# Mutational analysis of a minibinder against a MazG domain protein

The target is a MazG nucleotide pyrophosphohydrolase domain protein.

Target sequence: MNKTIQELVPLIQEWAKERGIFDKSTPFDQLLKTHEEVGELIKACYDNDKPAIQDAIGDVMVTLINYCYKKRIDVLEQINDVLTFERKRENSKVVLALSIQDSLTRLMNANFRLLGIGGETPFLYFYEIITMIGYLDDIAFLESTTIEECLNIAYNEIKNRKGKMINRKFIKDEK

Starting binder sequence: SSRREEAYMELKNALHMARKIYKYLSQDYEMYSEMYANGDVEEENPEALKKLIEEIKEMLEKLKKRIKELEEELAKQ

This is the structural model for those sequences.
Amino acid sequence: MNKTIQELVPLIQEWAKERGIFDKSTPFDQLLKTHEEVGELIKACYDNDKPAIQDAIGDVMVTLINYCYKKRIDVLEQINDVLTFERKRENSKVVLALSIQDSLTRLMNANFRLLGIGGETPFLYFYEIITMIGYLDDIAFLESTTIEECLNIAYNEIKNRKGKMINRKFIKDEK
Amino acid sequence: SSRREEAYMELKNALHMARKIYKYLSQDYEMYSEMYANGDVEEENPEALKKLIEEIKEMLEKLKKRIKELEEELAKQ
């Protein structure tokens, strides 16, 4: 029933491609969606609501997978590096979620630079992606779950979802 | 000796990361250079894109030197 991360990543990418997400949005638009999902993660962590935390981790990961696809970054390589390298773990879910927001803001500044609207750009986009995935893994660990389990939840919710791109956003169909 | 093993692993990890950074910055350099050369700058600012391409090139040159230094340090182990 549950799929591996190696199976899930291409399935999620195929879903996004079929819905026009890659053709009708920019990497910046994906990061805007990431901000929304991280906000939900912060709230879920603050509320100590495990099902909501699992949903938010999965949703953040989906947006990062899509961003990496647009940026030609091998997201499987980054996930595998995170899962295999030992590191000290922060013990506070709220601190971790806020740290993801901080890392995401630095990634957003790279996109501001491309638009010519200022921003100081760390040209190391994937570094922030690895950092965010690592913090997501830390939150999952504290909740006795895994990124793989959270991605399965997210994929099962989206795999039959229909909709279309309107104004560079994916708008799901009702019902 | 335990310190020497830690230093060796730190060098290996630094080299791994430096090579990954070089790979992805090289991909960005090629992609942005093609966008600029073909005039395919949909929502991007062309002058900001050109400046970014030049900065990436400078970063790649510095990173190439750093990779060489790490390789030489690792070879001494």

All structures and binding outcomes described here are computational predictions, not experimental measurements.

## 1. K20R+L52R

The binder carrying K20R+L52R is predicted to bind worse than the starting design, which remains the baseline. In the binder's first helix, K20 forms a salt bridge with target D81, hydrogen-bonds to target Q78 and lies against target E77 and F126. In the second helix, L52 rests on target L114 and F123. The mutant cannot be placed reliably on the target. Introducing a charge into the hydrophobic contact at position 52 is a plausible cause, although arginine at 20 may also contribute.

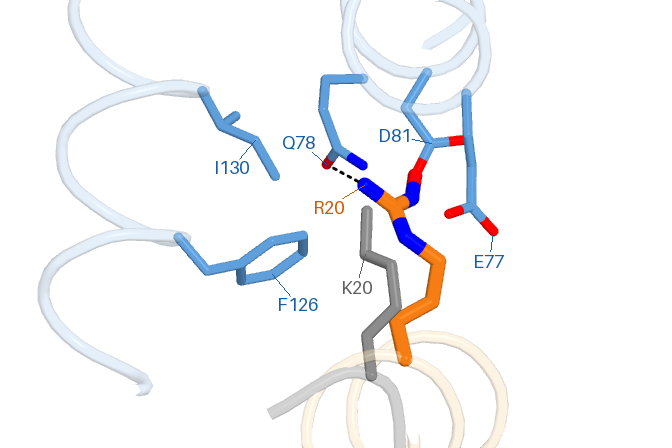
K20R near target E77, Q78, D81 and F126, with the old side chain in gray, the new one in orange and target residues in blue. Here and below, any dashes link polar atoms that lie close in one sampled model; the text follows the consensus of the predictions, so the two can differ.

## 2. N13K+N45K

N13K+N45K is predicted to be beneficial and becomes the baseline. Binder N13, in the first helix, has no persistent contact, whereas K13 reaches target F85, presumably through its long aliphatic stem. In the binder's loop, K45 keeps the backbone hydrogen bond to target L114 and trades contact with target G116 for L115. Either mutation could account for the gain.

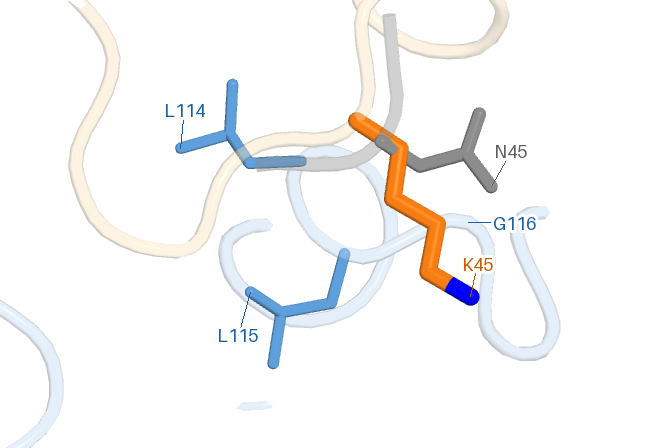
N45K beside target L114, L115 and G116.

## 3. Y24F+L52M

Y24F+L52M is predicted to be severely damaging. Binder Y24, in the first helix, sits against target I73 and F126 and hydrogen-bonds to target E77, Q78 and the backbone of D74. Phenylalanine retains the ring but lacks the hydroxyl that supports such bonds, while methionine replaces a branched hydrophobic side chain with a more flexible one. No dependable binding mode emerges, and the missing hydroxyl is the likelier explanation.

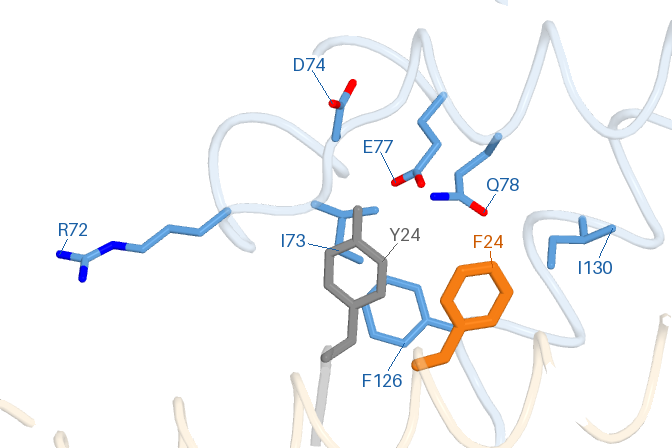
Y24F among target I73, D74, E77, Q78 and F126.

## 4. K20R+Y24F

With K20R+Y24F, the binder is predicted to bind far worse than the baseline. Its positions 20 and 24 lie one helical turn apart, and both engage target Q78 and F126. The mutant's placement is uncertain, so its contacts cannot be read. Enlarging the cation while removing the neighbouring hydroxyl may disrupt a shared polar network.

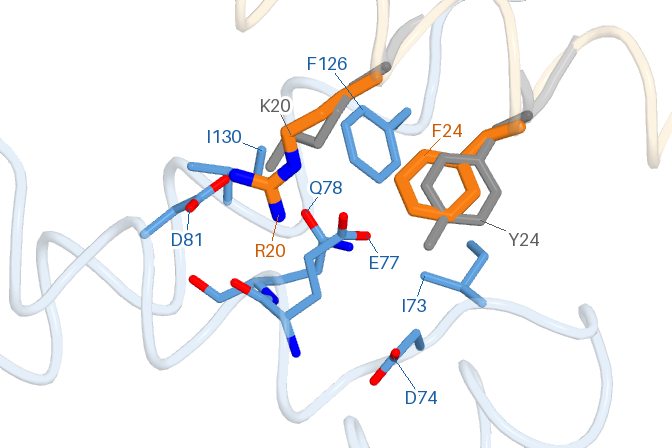
Y24F and K20R, superimposed on the baseline's pose, near target D74, E77, Q78, D81 and F126.

## 5. K20Y+M59Y

K20Y+M59Y is predicted to be strongly deleterious, with no well-defined complex. Tyrosine at binder position 20 cannot reproduce the salt bridge to target D81. Binder M59, in the second helix, touches target L124, where a rigid ring may fit less readily than methionine. Lost charge and added bulk are both credible causes.

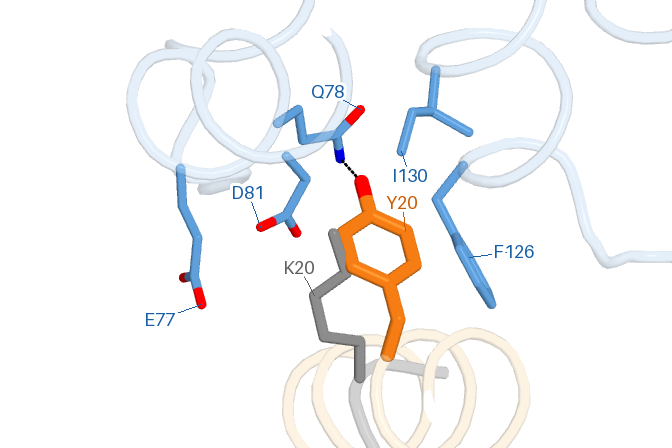
K20Y near target E77, Q78, D81 and F126.

## 6. K23N+Y24L

The combination K23N+Y24L is predicted to be highly damaging and yields no trustworthy pose. Binder K23 only grazes target E77 in this baseline, whereas Y24 is extensively engaged. Leucine offers neither an aromatic face for target I73 and F126 nor a hydrogen-bonding side chain, which suggests that position 24 bears much of the cost.

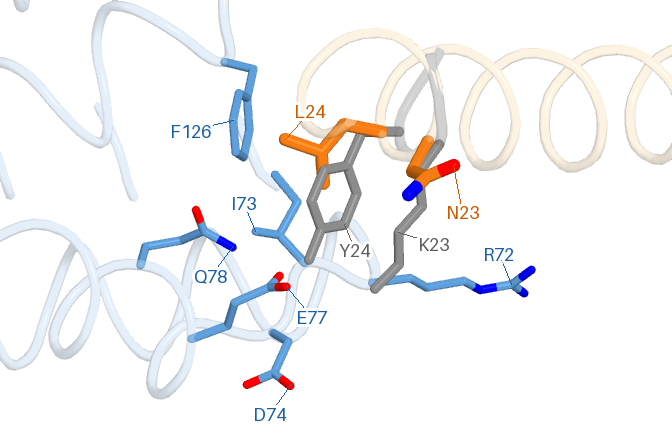
Y24L and K23N, superimposed on the baseline's pose, near target I73, D74, E77, Q78 and F126.

## 7. M31E+L63V

M31E+L63V is predicted to be advantageous, and both mutations enter the baseline. Binder M31, in the first helix, brushes target K71 and R72; E31 makes only marginal contact with R72, though its negative charge suits these basic neighbours. Position 63, in the second helix, has no sustained target contact as leucine or valine. Elsewhere, binder I21 and L25 gain contact with target L124, while binder D28 loses a hydrogen bond to target Y125. The local contacts do not clearly explain the improvement.

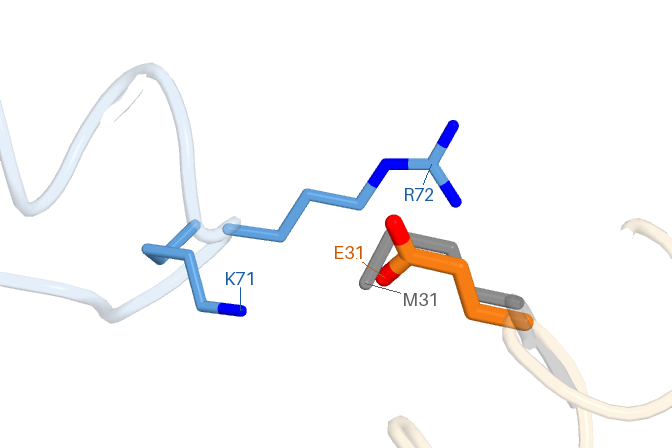
M31E beside target K71 and R72.

## 8. I21V+D28K

The I21V+D28K mutant is predicted to bind much worse, and its orientation on the target is unresolved. Both positions lie in the binder's first helix. I21 nestles against target L124 and F126, and the smaller valine may fill this site incompletely. D28 only skims target F123 and Y125, but reversing its charge could be unfavourable on a helix that passes target K71 and R72.

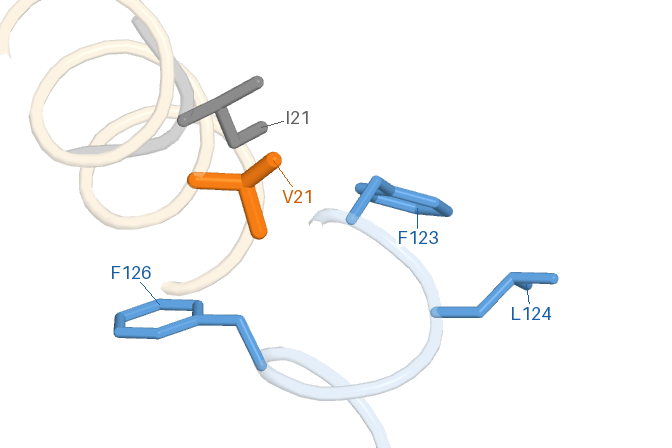
I21V near target F123, L124 and F126.

## 9. Y24G+E31D

Y24G+E31D is predicted to be severely deleterious, again without a reliable pose. Glycine removes the whole side chain through which binder Y24 engages target I73, D74, E77, Q78 and F126, and it also tends to destabilize helices. Shortening binder E31, which scarcely reaches target R72, seems the lesser perturbation.

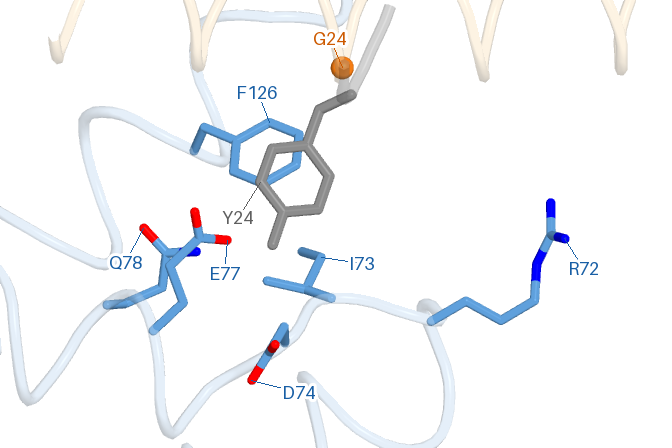
Y24G among target I73, D74, E77, Q78 and F126.

## 10. Q27I+K45N

Q27I+K45N is predicted to bind better and is adopted as the baseline. In the binder's first helix, I27 gives up glutamine's hydrogen bonds to the backbone of target K71 and R72 but still lies against R72, whose aliphatic stem can suit a nonpolar partner. Position 45 returns to asparagine, losing its backbone bond to target L114 and retaining only a faint contact with L115. Meanwhile, binder E44 and L52 gain target L115, L52 also gains target P122, and binder E55 loses its salt bridge to target R113. The added packing may outweigh the lost polar bonds, but neither mutation is tested alone.

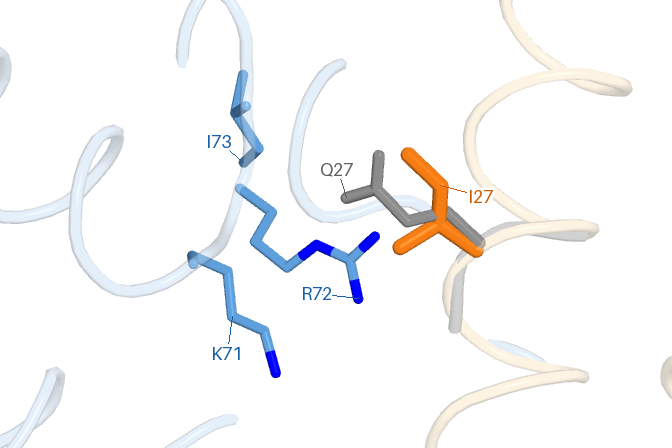
Q27I beside target K71, R72 and I73.

## 11. M9L+P46V

M9L+P46V is predicted to be neutral, so the baseline is retained. Binder positions 9, in the first helix, and 46, at the start of the second, make no lasting target contact before or after mutation. Binder L52 picks up target T121, while it and binder E44 lose target L115, with no apparent net effect.

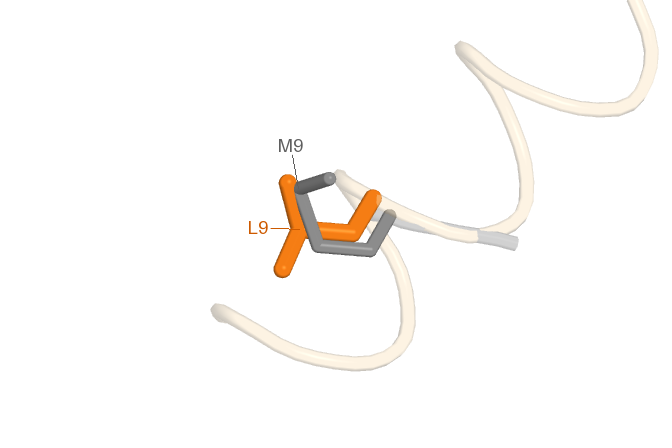
M9L, with no target residue near enough to be drawn.

## 12. I21N+E43Q

I21N+E43Q is predicted to be strongly damaging. Binder N21 still contacts target L124 and F126, but now presents a polar amide to hydrophobic side chains, probably at a desolvation cost. In the loop, E43 has no stable contact and Q43 merely grazes target L115. Binder L52 and I56 both lose target P122, and new polar bonds to target K71 and R113 appear not to compensate.

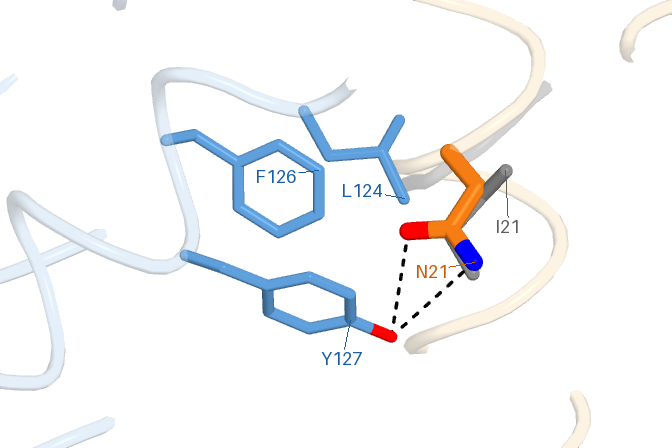
I21N near target L124, F126 and Y127.

## 13. K20R+E31D

Although chemically conservative, K20R+E31D is predicted to bind worse. Binder R20 preserves the lysine's contacts and adds a salt bridge to target E77. Binder E31 both rests on and forms a salt bridge with target R72 in this baseline; the shorter D31 keeps only the salt bridge. Binder L25 also loses target L124, and Y32 its hydrogen bond to target Y125, though D28 gains bonds to target K71 and Y125. Reduced packing may explain the decline, and extra salt bridges do not prevent it.

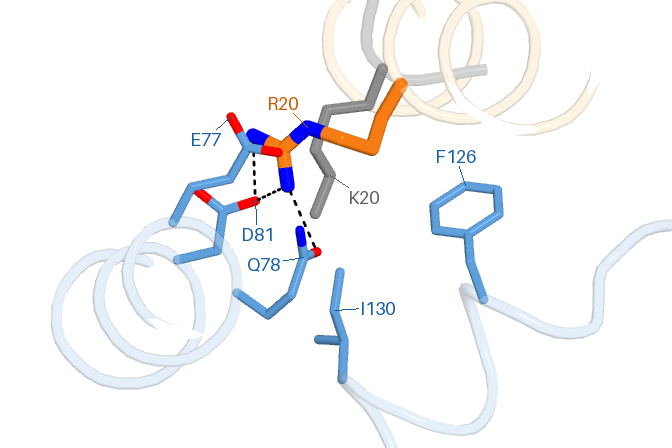
K20R near target E77, Q78, D81 and F126.

## 14. K23N+E44Y

K23N+E44Y is predicted to be highly deleterious. Binder K23 now forms a salt bridge with target E77, which the short, neutral asparagine cannot maintain. In the loop, E44 hydrogen-bonds to the backbone of target L114 and lies against L114 and L115, whereas Y44 keeps only the packing against L114. Binder N45 recovers its backbone bond to that residue, but I21 loses target L124. Each mutation removes a polar interaction, so both may contribute.

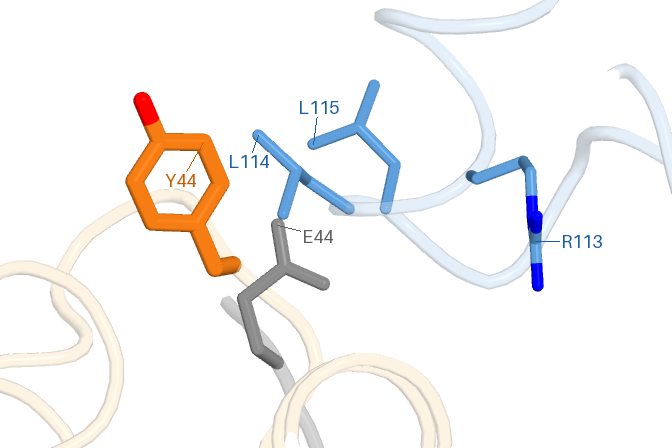
E44Y beside target R113, L114 and L115.

## 15. E31I+L52M

The binder is predicted to bind worse with E31I+L52M. Its I31 still touches target R72 but cannot form a salt bridge, and M52 contacts target R113 and L114 in place of L115 and P122. Lost charge pairing or this altered packing could be responsible. Since L52M appears here with a smaller penalty, Y24F probably drives much of the loss in step 3, although the baselines differ.

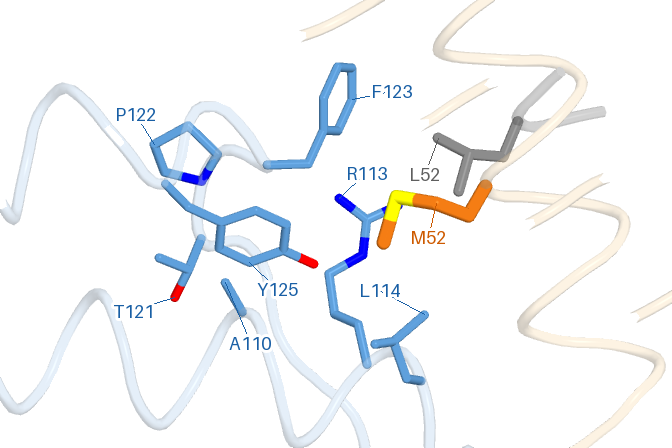
L52M near target R113, L114, T121, P122 and F123.

## 16. I21W+L49W

I21W+L49W is predicted to bind far worse. Binder W21 adds target F123 to the existing contacts with L124 and F126. In the second helix, L49 lightly touches target L114 and L115, whereas W49 lies against L114 and hydrogen-bonds to its backbone. The binder shifts, however, and its M17, L25 and Y32 lose target F126, L124 and Y125, respectively. The bulky indoles seem to gain their contacts at the expense of the overall fit.

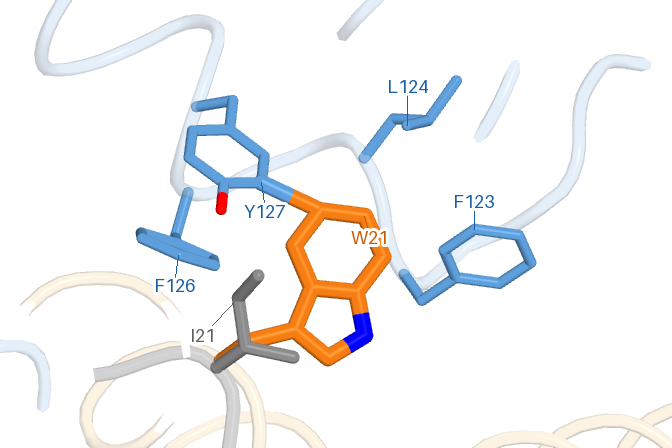
I21W near target F123, L124, F126 and Y127.

## 17. K20R+Y24F

On the current baseline, K20R+Y24F is predicted to be severely damaging, as in step 4. Binder K20 and Y24 still serve target D74, E77, Q78 and D81, and the mutant has no credible pose. K20R accompanies milder losses in steps 1 and 13, which again implicates the tyrosine hydroxyl.

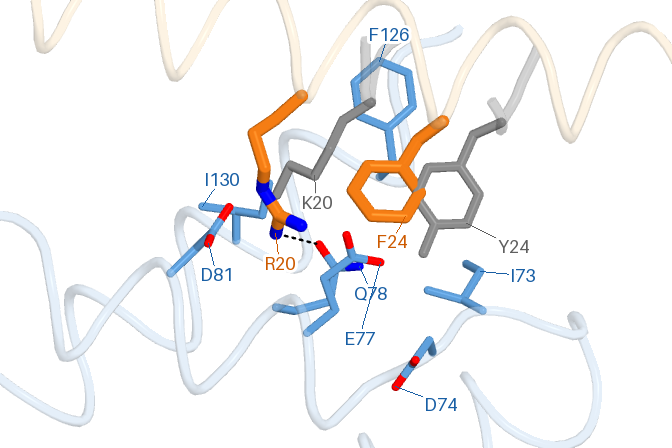
Y24F and K20R near target D74, E77, Q78, D81 and F126.

## Final design and requirements of the target

The best design is that of step 10, which differs from the start by N13K+Q27I+M31E+L63V. It is predicted to bind far better than the starting binder, with a confidently modelled interface.

Final binder sequence: SSRREEAYMELKKALHMARKIYKYLSIDYEEYSEMYANGDVEEENPEALKKLIEEIKEMLEKVKKRIKELEEELAKQ

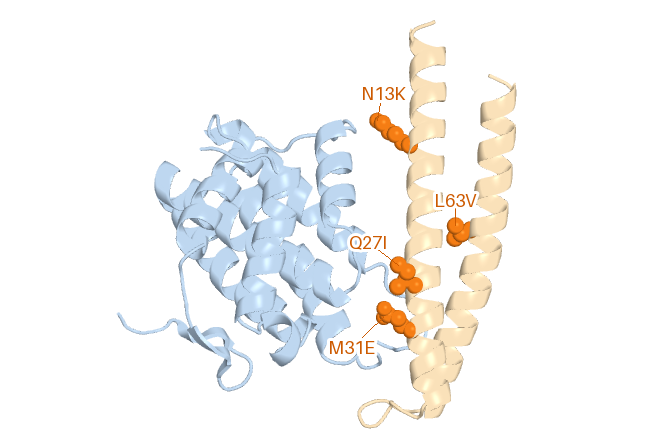
The final complex, with the target in pale blue, the binder in pale orange and side chains that differ from the start as orange spheres.

Because all mutations come in pairs, preferences at single positions are inferences. The predictions most consistently favour tyrosine at binder position 24, combining a ring for target I73 and F126 with hydrogen bonds to target D74, E77 and Q78. Beside it, they favour lysines at 20 and 23 for the acidic target D81 and E77, and the medium-sized, nonpolar isoleucine at 21 for target L124 and F126. Binder M17 and L25 extend this hydrophobic contact, while H16 bonds to target D81.

At the edges, the favoured design places K13 against target F85, and pairs a nonpolar I27 and an acidic E31 with target R72. Binder E44 engages the backbone of target L114, and L52, I56 and M59 in the second helix cover target P122.

The predictions argue against removing the hydroxyl or ring at binder position 24, substituting arginine or tyrosine at 20, and making 21 smaller, polar or much larger. They also disfavour, less conclusively, removing the charges at 23, 31 and 44 or replacing L52. Added contacts are a poor guide when they come at the cost of existing packing.